Biochemist: The target is a bacterial KTSC domain-containing protein: MHGLDSLSLAAAGYDAREKELTLAFRHGGIYRYFGVPRRAYRALMRAESKGQFFTGQIRGHYRFEKLDSP

The starting binder is a nanobody, numbered sequentially rather than by an antibody scheme: QVQLVESGGGLVQAGGSLTLSCVASGRTSRIYEIGWFRQAPGKEREFVAAIRWFGGSTNYADSVKGRFTISRDDAKNTVYLQMNSLKPEETAVYYCAAKGWVWFDDPDPNYAYWGQGTQVTVSS

Modelled complex:
Amino acid sequence: MHGLDSLSLAAAGYDAREKELTLAFRHGGIYRYFGVPRRAYRALMRAESKGQFFTGQIRGHYRFEKLDSP
Amino acid sequence: QVQLVESGGGLVQAGGSLTLSCVASGRTSRIYEIGWFRQAPGKEREFVAAIRWFGGSTNYADSVKGRFTISRDDAKNTVYLQMNSLKPEETAVYYCAAKGWVWFDDPDPNYAYWGQGTQVTVSS
Repeated sequence: MHGLDSLSLAAAGYDAREKELTLAFRHGGIYRYFGVPRRAYRALMRAESKGQFFTGQIRGHYRFEKLDSP
Repeated sequence: QVQLVESGGGLVQAGGSLTLSCVASGRTSRIYEIGWFRQAPGKEREFVAAIRWFGGSTNYADSVKGRFTISRDDAKNTVYLQMNSLKPEETAVYYCAAKGWVWFDDPDPNYAYWGQGTQVTVSS
């Protein structure tokens, strides 16, 4: 794990048209973050620790919603 | 692997309506979004519409906004494209395509999975 132990980040998807970052967590469902510029998504994907990047640069910096998990 | 099977193409009069279907099977948990693209003869493939697999948010090309609606039936793993007020210039092969999640413990990049295509012909 790349330092994301409390949230256990598993996967990401991004929609540049809507600036919409969707994150899947192993134990905590799926979250959609709004207004996320493409440069922030690219930085997340390049980060050595995606967990540290999420905690420092995404969490608390963008409006979000929790999505229902099937 | 993800398999996509399109149906619902055919001949329709200008101003008419048609519904395309895309049934997804296989590893559908890997799907992030399903989209529709089209390619007319002699033209490049162009984006039409997309829907996120979870949460249901949508995108549309400007040329179809207000006339086309993309939707999903969760129970059937099926994505629909409702096409209203069709124009002759929308004659094309329509493709369903899937974009996958980027899974961090599987370092391979996103996959693009494509259906076989279905012909839509809009007569004047």

How does it sit?

Structural biologist: Every structure and outcome here is predicted, not measured. The binder's CDR3 runs along the target's strand from Ala10 to Tyr14, forming backbone hydrogen bonds and laying aromatic rings against small residues. CDR1 adjoins it, while CDR2 meets a charged patch around target Asp15 and a hydrophobic one around Ile30.

Biochemist: The first candidate has phenylalanine in place of Asn59 and valine in place of Phe104. In CDR2, Asn59 touches target Arg17 and hydrogen-bonds to Glu18; in CDR3, Phe104 nestles against target Leu9 through Ala12, Met45 and Lys50. Is the pair neutral for binding?

Structural biologist: No, it's predicted to be detrimental, with no reliable placement. Valine may underfill the ring's site, though either mutation could be responsible.

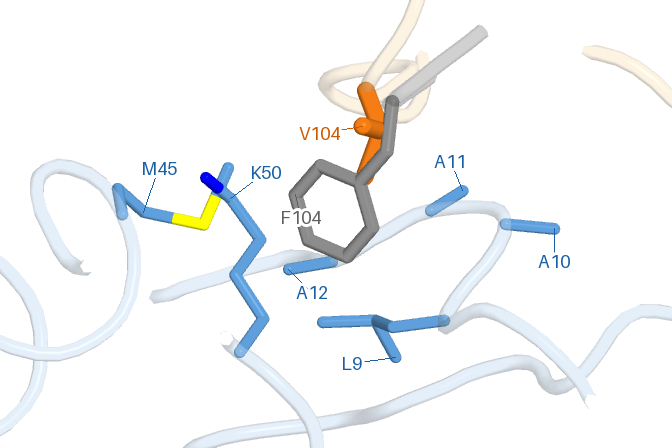
Valine in place of Phe104 near target Leu9, Met45 and Lys50, with the old side chain gray, the new orange and target residues blue. These views use one predicted model apiece and draw its polar contacts as dashes; only those that persist from model to model count as bonds in the text.

Biochemist: At those same sites, how would aspartate in place of Asn59 and tyrosine in place of Phe104 change engagement?

Structural biologist: Predicted engagement weakens sharply, and the binder's position becomes uncertain. Aspartate might repel target Glu18, and the hydroxyl might crowd a greasy site.

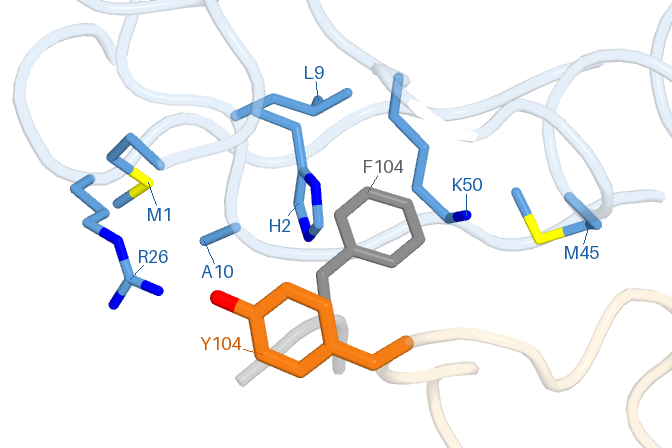
Tyrosine in place of Phe104, overlaid on the earlier pose, near target Leu9, Arg26 and Met45.

Biochemist: Arg52 in CDR2 forms salt bridges with target Asp15 and Glu20. In CDR3, Trp101 covers target Ala11, Ala12, Thr22, Ala24 and Ile30, and Val102 pairs backbones with Ala12. What do asparagine in place of Arg52, histidine in place of Asn59, threonine in place of Trp101 and isoleucine in place of Val102 do?

Structural biologist: They greatly weaken predicted binding, leaving no trustworthy arrangement. Losing both a charge and a broad ring is a plausible cause.

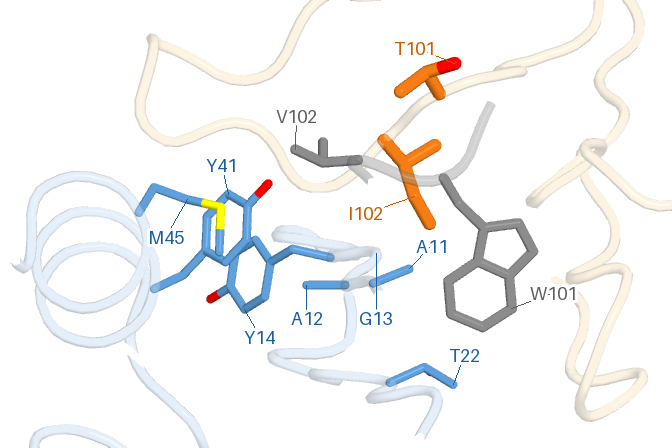
Threonine in place of Trp101 and isoleucine in place of Val102, overlaid on the earlier pose, near target Ala12, Thr22 and Met45.

Biochemist: Tell me if tyrosine in place of Phe104, beside target Leu9 and Met45, compromises binding by itself.

Structural biologist: Yes, predicted binding suffers, and the docking is unsettled. The site apparently dislikes the hydroxyl. The drop is smaller than with Asp59 present, suggesting that aspartate carries its own cost.

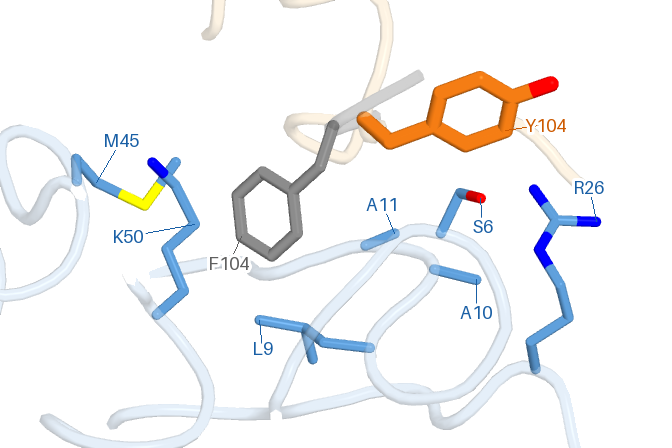
Tyrosine in place of Phe104 near target Leu9, Ala10 and Met45.

Biochemist: In CDR2, Ser57 hydrogen-bonds to target Glu20 and Thr58 grazes Glu18. Suppose we had valine in place of Ser57, isoleucine in place of Thr58, arginine in place of Asn59 and tyrosine in place of Trp101. Would this be a poorer binder?

Structural biologist: Yes, far poorer in the prediction, with no dependable pose. Valine cannot make serine's hydrogen bond, but the four effects are inseparable.

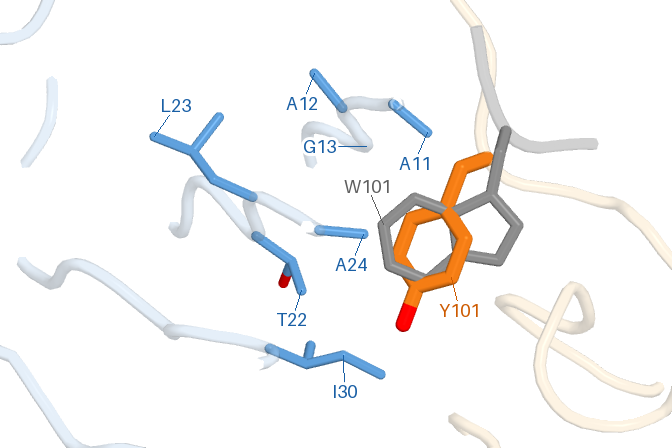
Tyrosine in place of Trp101 near target Ala11, Thr22 and Ile30.

Biochemist: The binder's Tyr32, in CDR1, rests on target Gly13, Tyr14 and Thr22. Is serine in place of Tyr32 neutral?

Structural biologist: No, it's predicted to be very damaging, and no clear complex emerges. Glycine leaves the strand's surface open to a flat ring, and serine is probably too short to cover it.

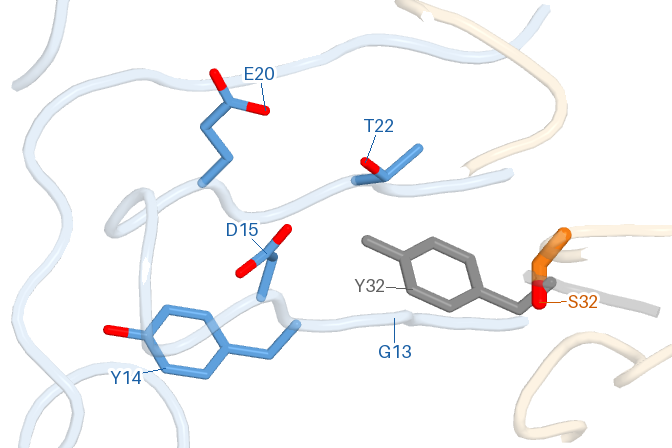
Serine in place of Tyr32 near target Gly13, Tyr14 and Thr22.

Biochemist: How would lysine in place of Arg52, facing the target's acids, and phenylalanine in place of Trp101, over its alanines, change engagement?

Structural biologist: Predicted engagement strengthens, so this becomes the working design. Lys52 keeps the Asp15 salt bridge but not the Glu20 one. Phe101 gives up Ala24 and Ile30 and gains Gly13. Binder Phe54 also reaches target Leu67 and Ser69, though a few other contacts go. The smaller side chains may let the loops settle better, but neither earns sole credit.

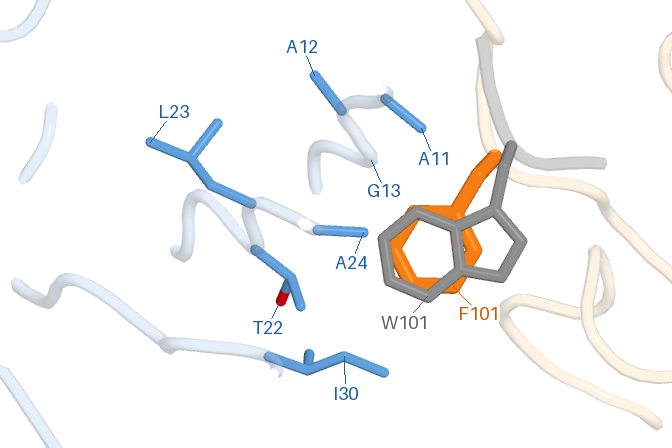
Phenylalanine in place of Trp101 near target Ala11, Ala12, Gly13 and Thr22.

Biochemist: Now take four residues lining the target strand. What do aspartate in place of Tyr32, tyrosine in place of Phe101, alanine in place of Val102 and tyrosine in place of Phe104 do?

Structural biologist: They weaken predicted binding severely, and the pose is indeterminate. Added polarity probably suits this largely nonpolar surface badly.

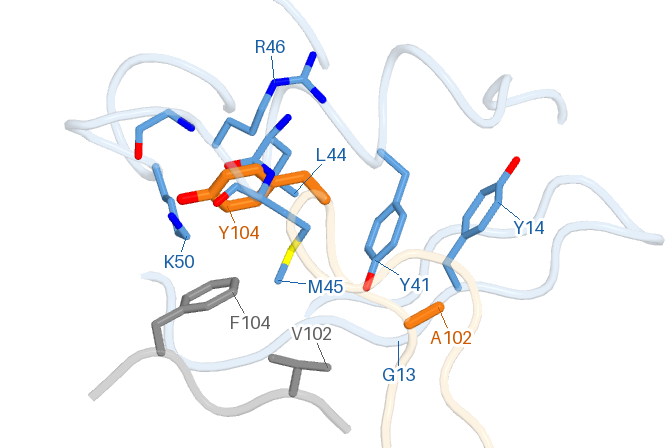
Tyrosine in place of Phe104 and alanine in place of Val102, overlaid on the earlier pose, near target Tyr41, Met45 and Lys50.

Biochemist: Tell me if isoleucine in place of Tyr32, over target Gly13, and isoleucine in place of Phe104, against Met45, compromise binding.

Structural biologist: Yes, heavily, according to the prediction, which finds no convincing fit. Hydrophobicity alone seems insufficient; branched chains may not lie against the strand as rings do.

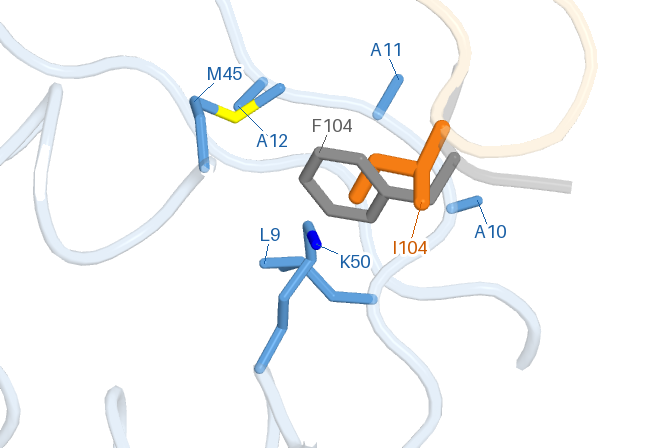
Isoleucine in place of Phe104 near target Leu9, Met45 and Lys50.

Biochemist: Val102 now touches target Met45, and Asp105 in CDR3 forms a salt bridge with Arg26. With alanine in place of Val102 and threonine in place of Asp105, would the binder be poorer?

Structural biologist: Yes, its predicted binding is much poorer and its placement unresolved. Reduced packing and the missing charge could both contribute.

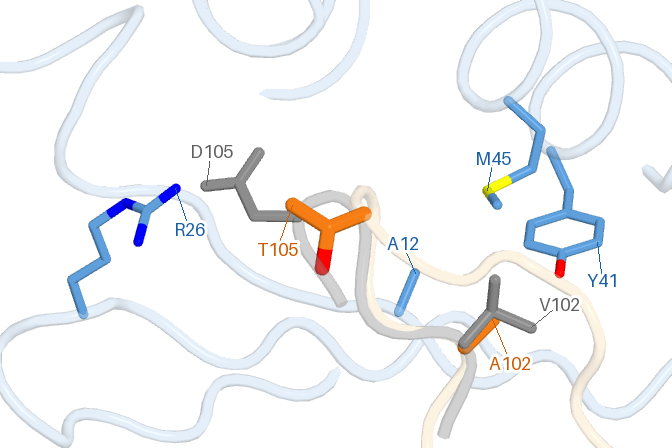
Alanine in place of Val102 and threonine in place of Asp105 near target Ala12, Arg26 and Met45.

Biochemist: Phe54 in CDR2 lies against target Ile30, Leu67, Ser69 and Pro70. Is tyrosine in place of Phe54 neutral?

Structural biologist: No, it's predicted to be beneficial, and it joins the working design. Tyr54 retains Ile30, Leu67 and a backbone hydrogen bond with target Arg32. It adds no contact, so the gain is unexplained.

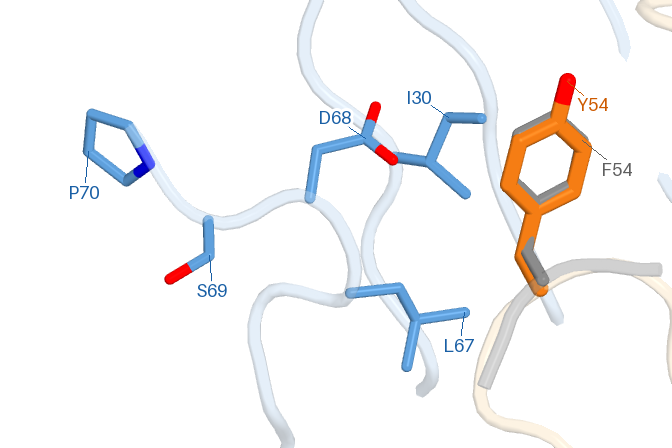
Tyrosine in place of Phe54 near target Ile30, Leu67 and Pro70.

Biochemist: Lys52 pairs with target Asp15, Tyr54 covers Ile30, Asn59 now only brushes Arg17 and Glu18, and Val102 meets Met45. How would aspartate in place of Lys52, methionine in place of Tyr54, tyrosine in place of Asn59 and tyrosine in place of Val102 change engagement?

Structural biologist: Predicted engagement falls steeply. Asp52 pairs with target Arg32 but sits near the like-charged Glu65. Met54 loses Leu67, Tyr59 hydrogen-bonds to Arg32, and Tyr102 keeps valine's contacts. New polar links apparently cannot offset the charge reversal or the lost ring.

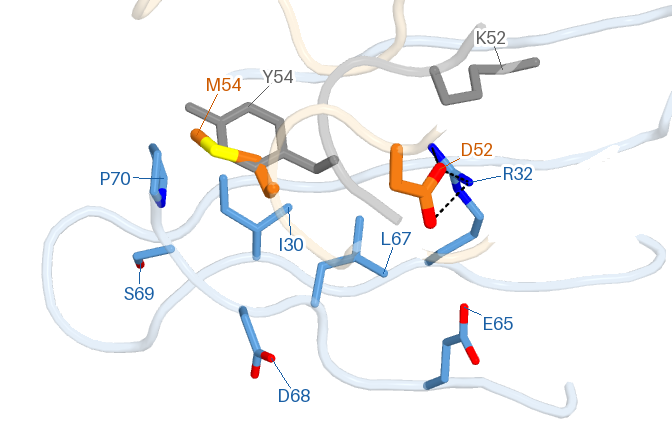
Methionine in place of Tyr54 and aspartate in place of Lys52 near target Ile30, Arg32 and Glu65.

Biochemist: What do glutamine in place of Lys52 and leucine in place of Asp105, the partners of target Asp15 and Arg26, do to binding?

Structural biologist: They weaken it substantially in the prediction. Gln52 hydrogen-bonds to target Arg32, and Leu105 finds no lasting partner. The two missing salt bridges are the likely cause.

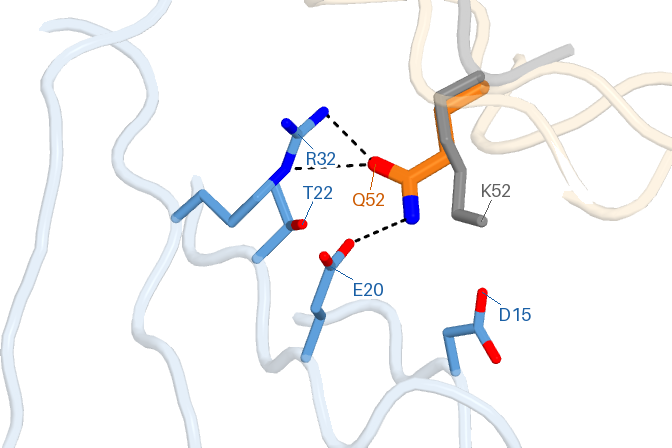
Glutamine in place of Lys52 near target Asp15, Glu20 and Arg32.

Biochemist: Back to the rings along the strand and the Arg26 salt bridge. Tell me if valine in place of Tyr32, serine in place of Phe101, histidine in place of Phe104 and leucine in place of Asp105 compromise binding.

Structural biologist: Yes, predicted binding is badly compromised, without a credible pose. Presumably too much hydrophobic cover disappears, along with the charge.

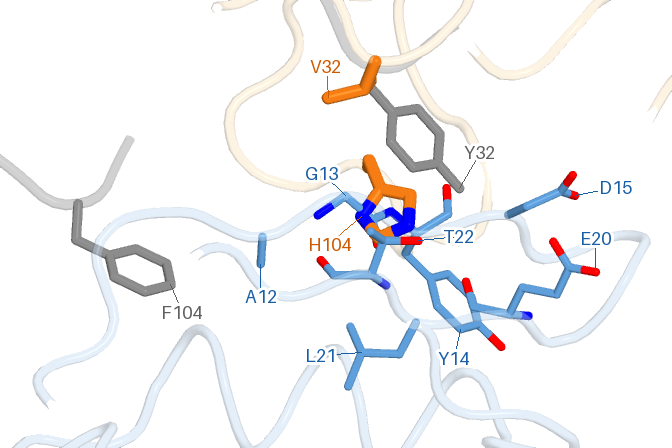
Histidine in place of Phe104 and valine in place of Tyr32, overlaid on the earlier pose, near target Ala12, Gly13 and Tyr14.

Biochemist: Suppose we had histidine in place of Phe101, over the target's alanines, and glutamate in place of Asp105, opposite Arg26. A poorer binder?

Structural biologist: Yes, a far poorer one by prediction, with its orientation in doubt. Histidine may be too polar, or glutamate too long.

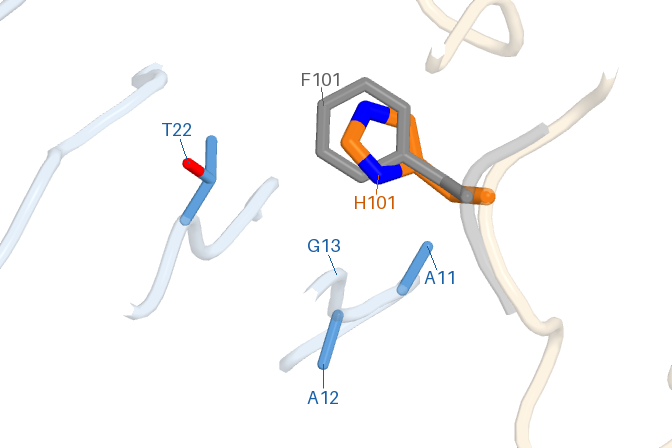
Histidine in place of Phe101 near target Ala11, Ala12, Gly13 and Thr22.

Biochemist: Tyr32 rests on the strand, while Ala50 in CDR2 and Gly100 and Asp108 in CDR3 have no consistent target contact. Are phenylalanine in place of Tyr32, tryptophan in place of Ala50, leucine in place of Gly100 and asparagine in place of Asp108 neutral together?

Structural biologist: No, they're predicted to help, and all enter the working design. Phe32 keeps target Gly13, Tyr14 and Thr22, and Trp50 reaches Glu18. Leu100 and Asn108 stay clear of the target. The added packing may matter, but no mutation is tested alone.

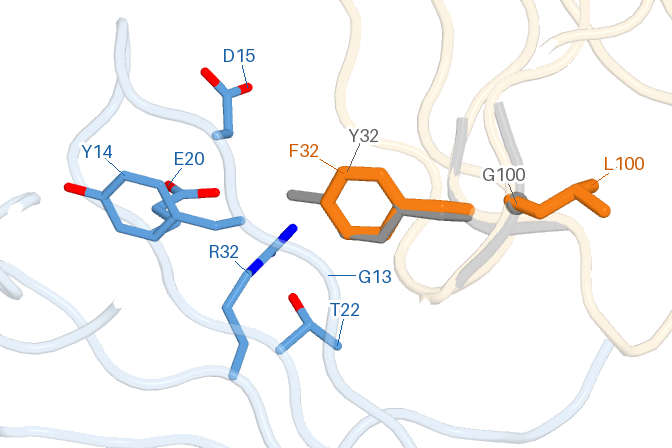
Phenylalanine in place of Tyr32 and leucine in place of Gly100 near target Gly13, Tyr14 and Thr22.

Biochemist: Tyr54 now touches target Ile30, Leu67, Ser69 and Pro70. How would isoleucine in place of Tyr54 change engagement?

Structural biologist: Predicted engagement weakens. Ile54 keeps all but Ser69, and binder Asp74 loses target Pro70. Polar contacts appear elsewhere, so the explanation is uncertain, but a ring may span this patch better.

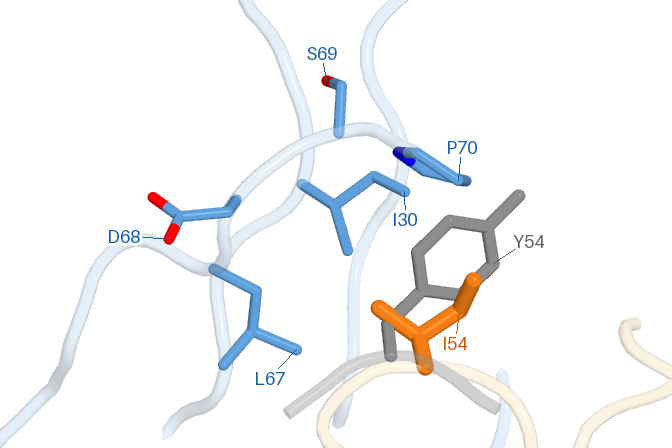
Isoleucine in place of Tyr54 near target Ile30, Leu67 and Pro70.

Biochemist: On that same patch, what does glutamine in place of Tyr54 do?

Structural biologist: It weakens predicted binding. Gln54 touches Ile30 and Leu67 but misses Ser69 and Pro70, and binder Val102 loses target Met45. A flexible amide probably covers this surface less well.

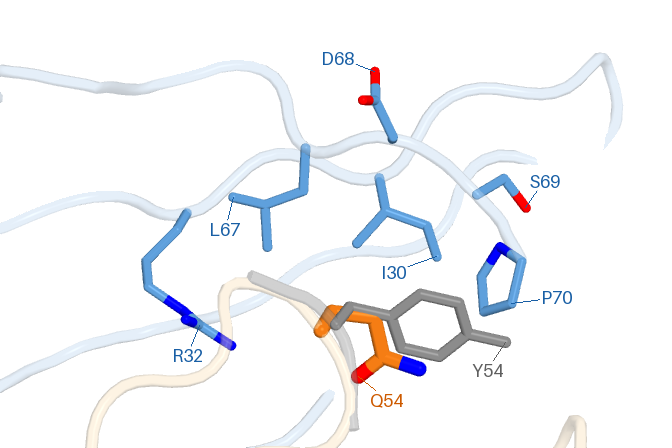
Glutamine in place of Tyr54 near target Ile30, Arg32 and Leu67.

Biochemist: Which design comes out best?

Structural biologist: The working design carrying Phe32, Trp50, Lys52, Tyr54, Leu100, Phe101 and Asn108. Its interface is confidently modelled, and its predicted binding far exceeds the start's: QVQLVESGGGLVQAGGSLTLSCVASGRTSRIFEIGWFRQAPGKEREFVAWIKWYGGSTNYADSVKGRFTISRDDAKNTVYLQMNSLKPEETAVYYCAAKLFVWFDDPNPNYAYWGQGTQVTVSS

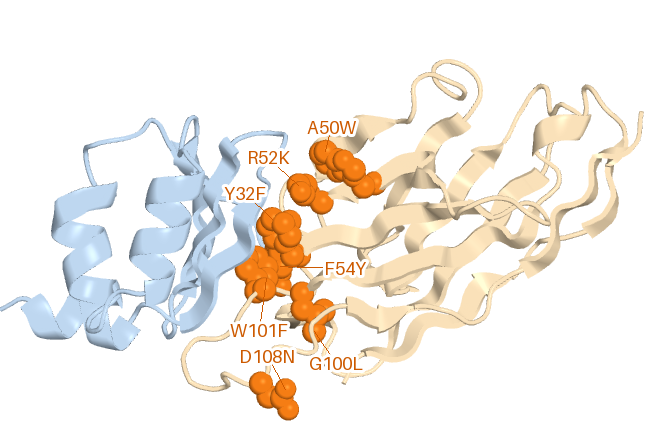
The final complex, with the target pale blue, the binder pale orange and side chains differing from the start as orange spheres.

Biochemist: What does this target want from a binder?

Structural biologist: The predictions favor flat hydrophobic rings along its strand, with phenylalanine at binder positions 32, 101 and 104, alongside Trp103 and the backbone pairing of CDR3. They favor tyrosine at 54 against target Ile30 and Leu67, and opposite charges at the flanks: Lys52 for target Asp15, and Asp105 for Arg26. Trp50 adds a contact, though its own worth is unknown.

Single mutations argue against serine at 32, a hydroxyl on the ring at 104, and isoleucine or glutamine at 54. Less certainly, the combined mutations argue against small, branched or polar replacements for the strand's rings, and against giving up either salt bridge.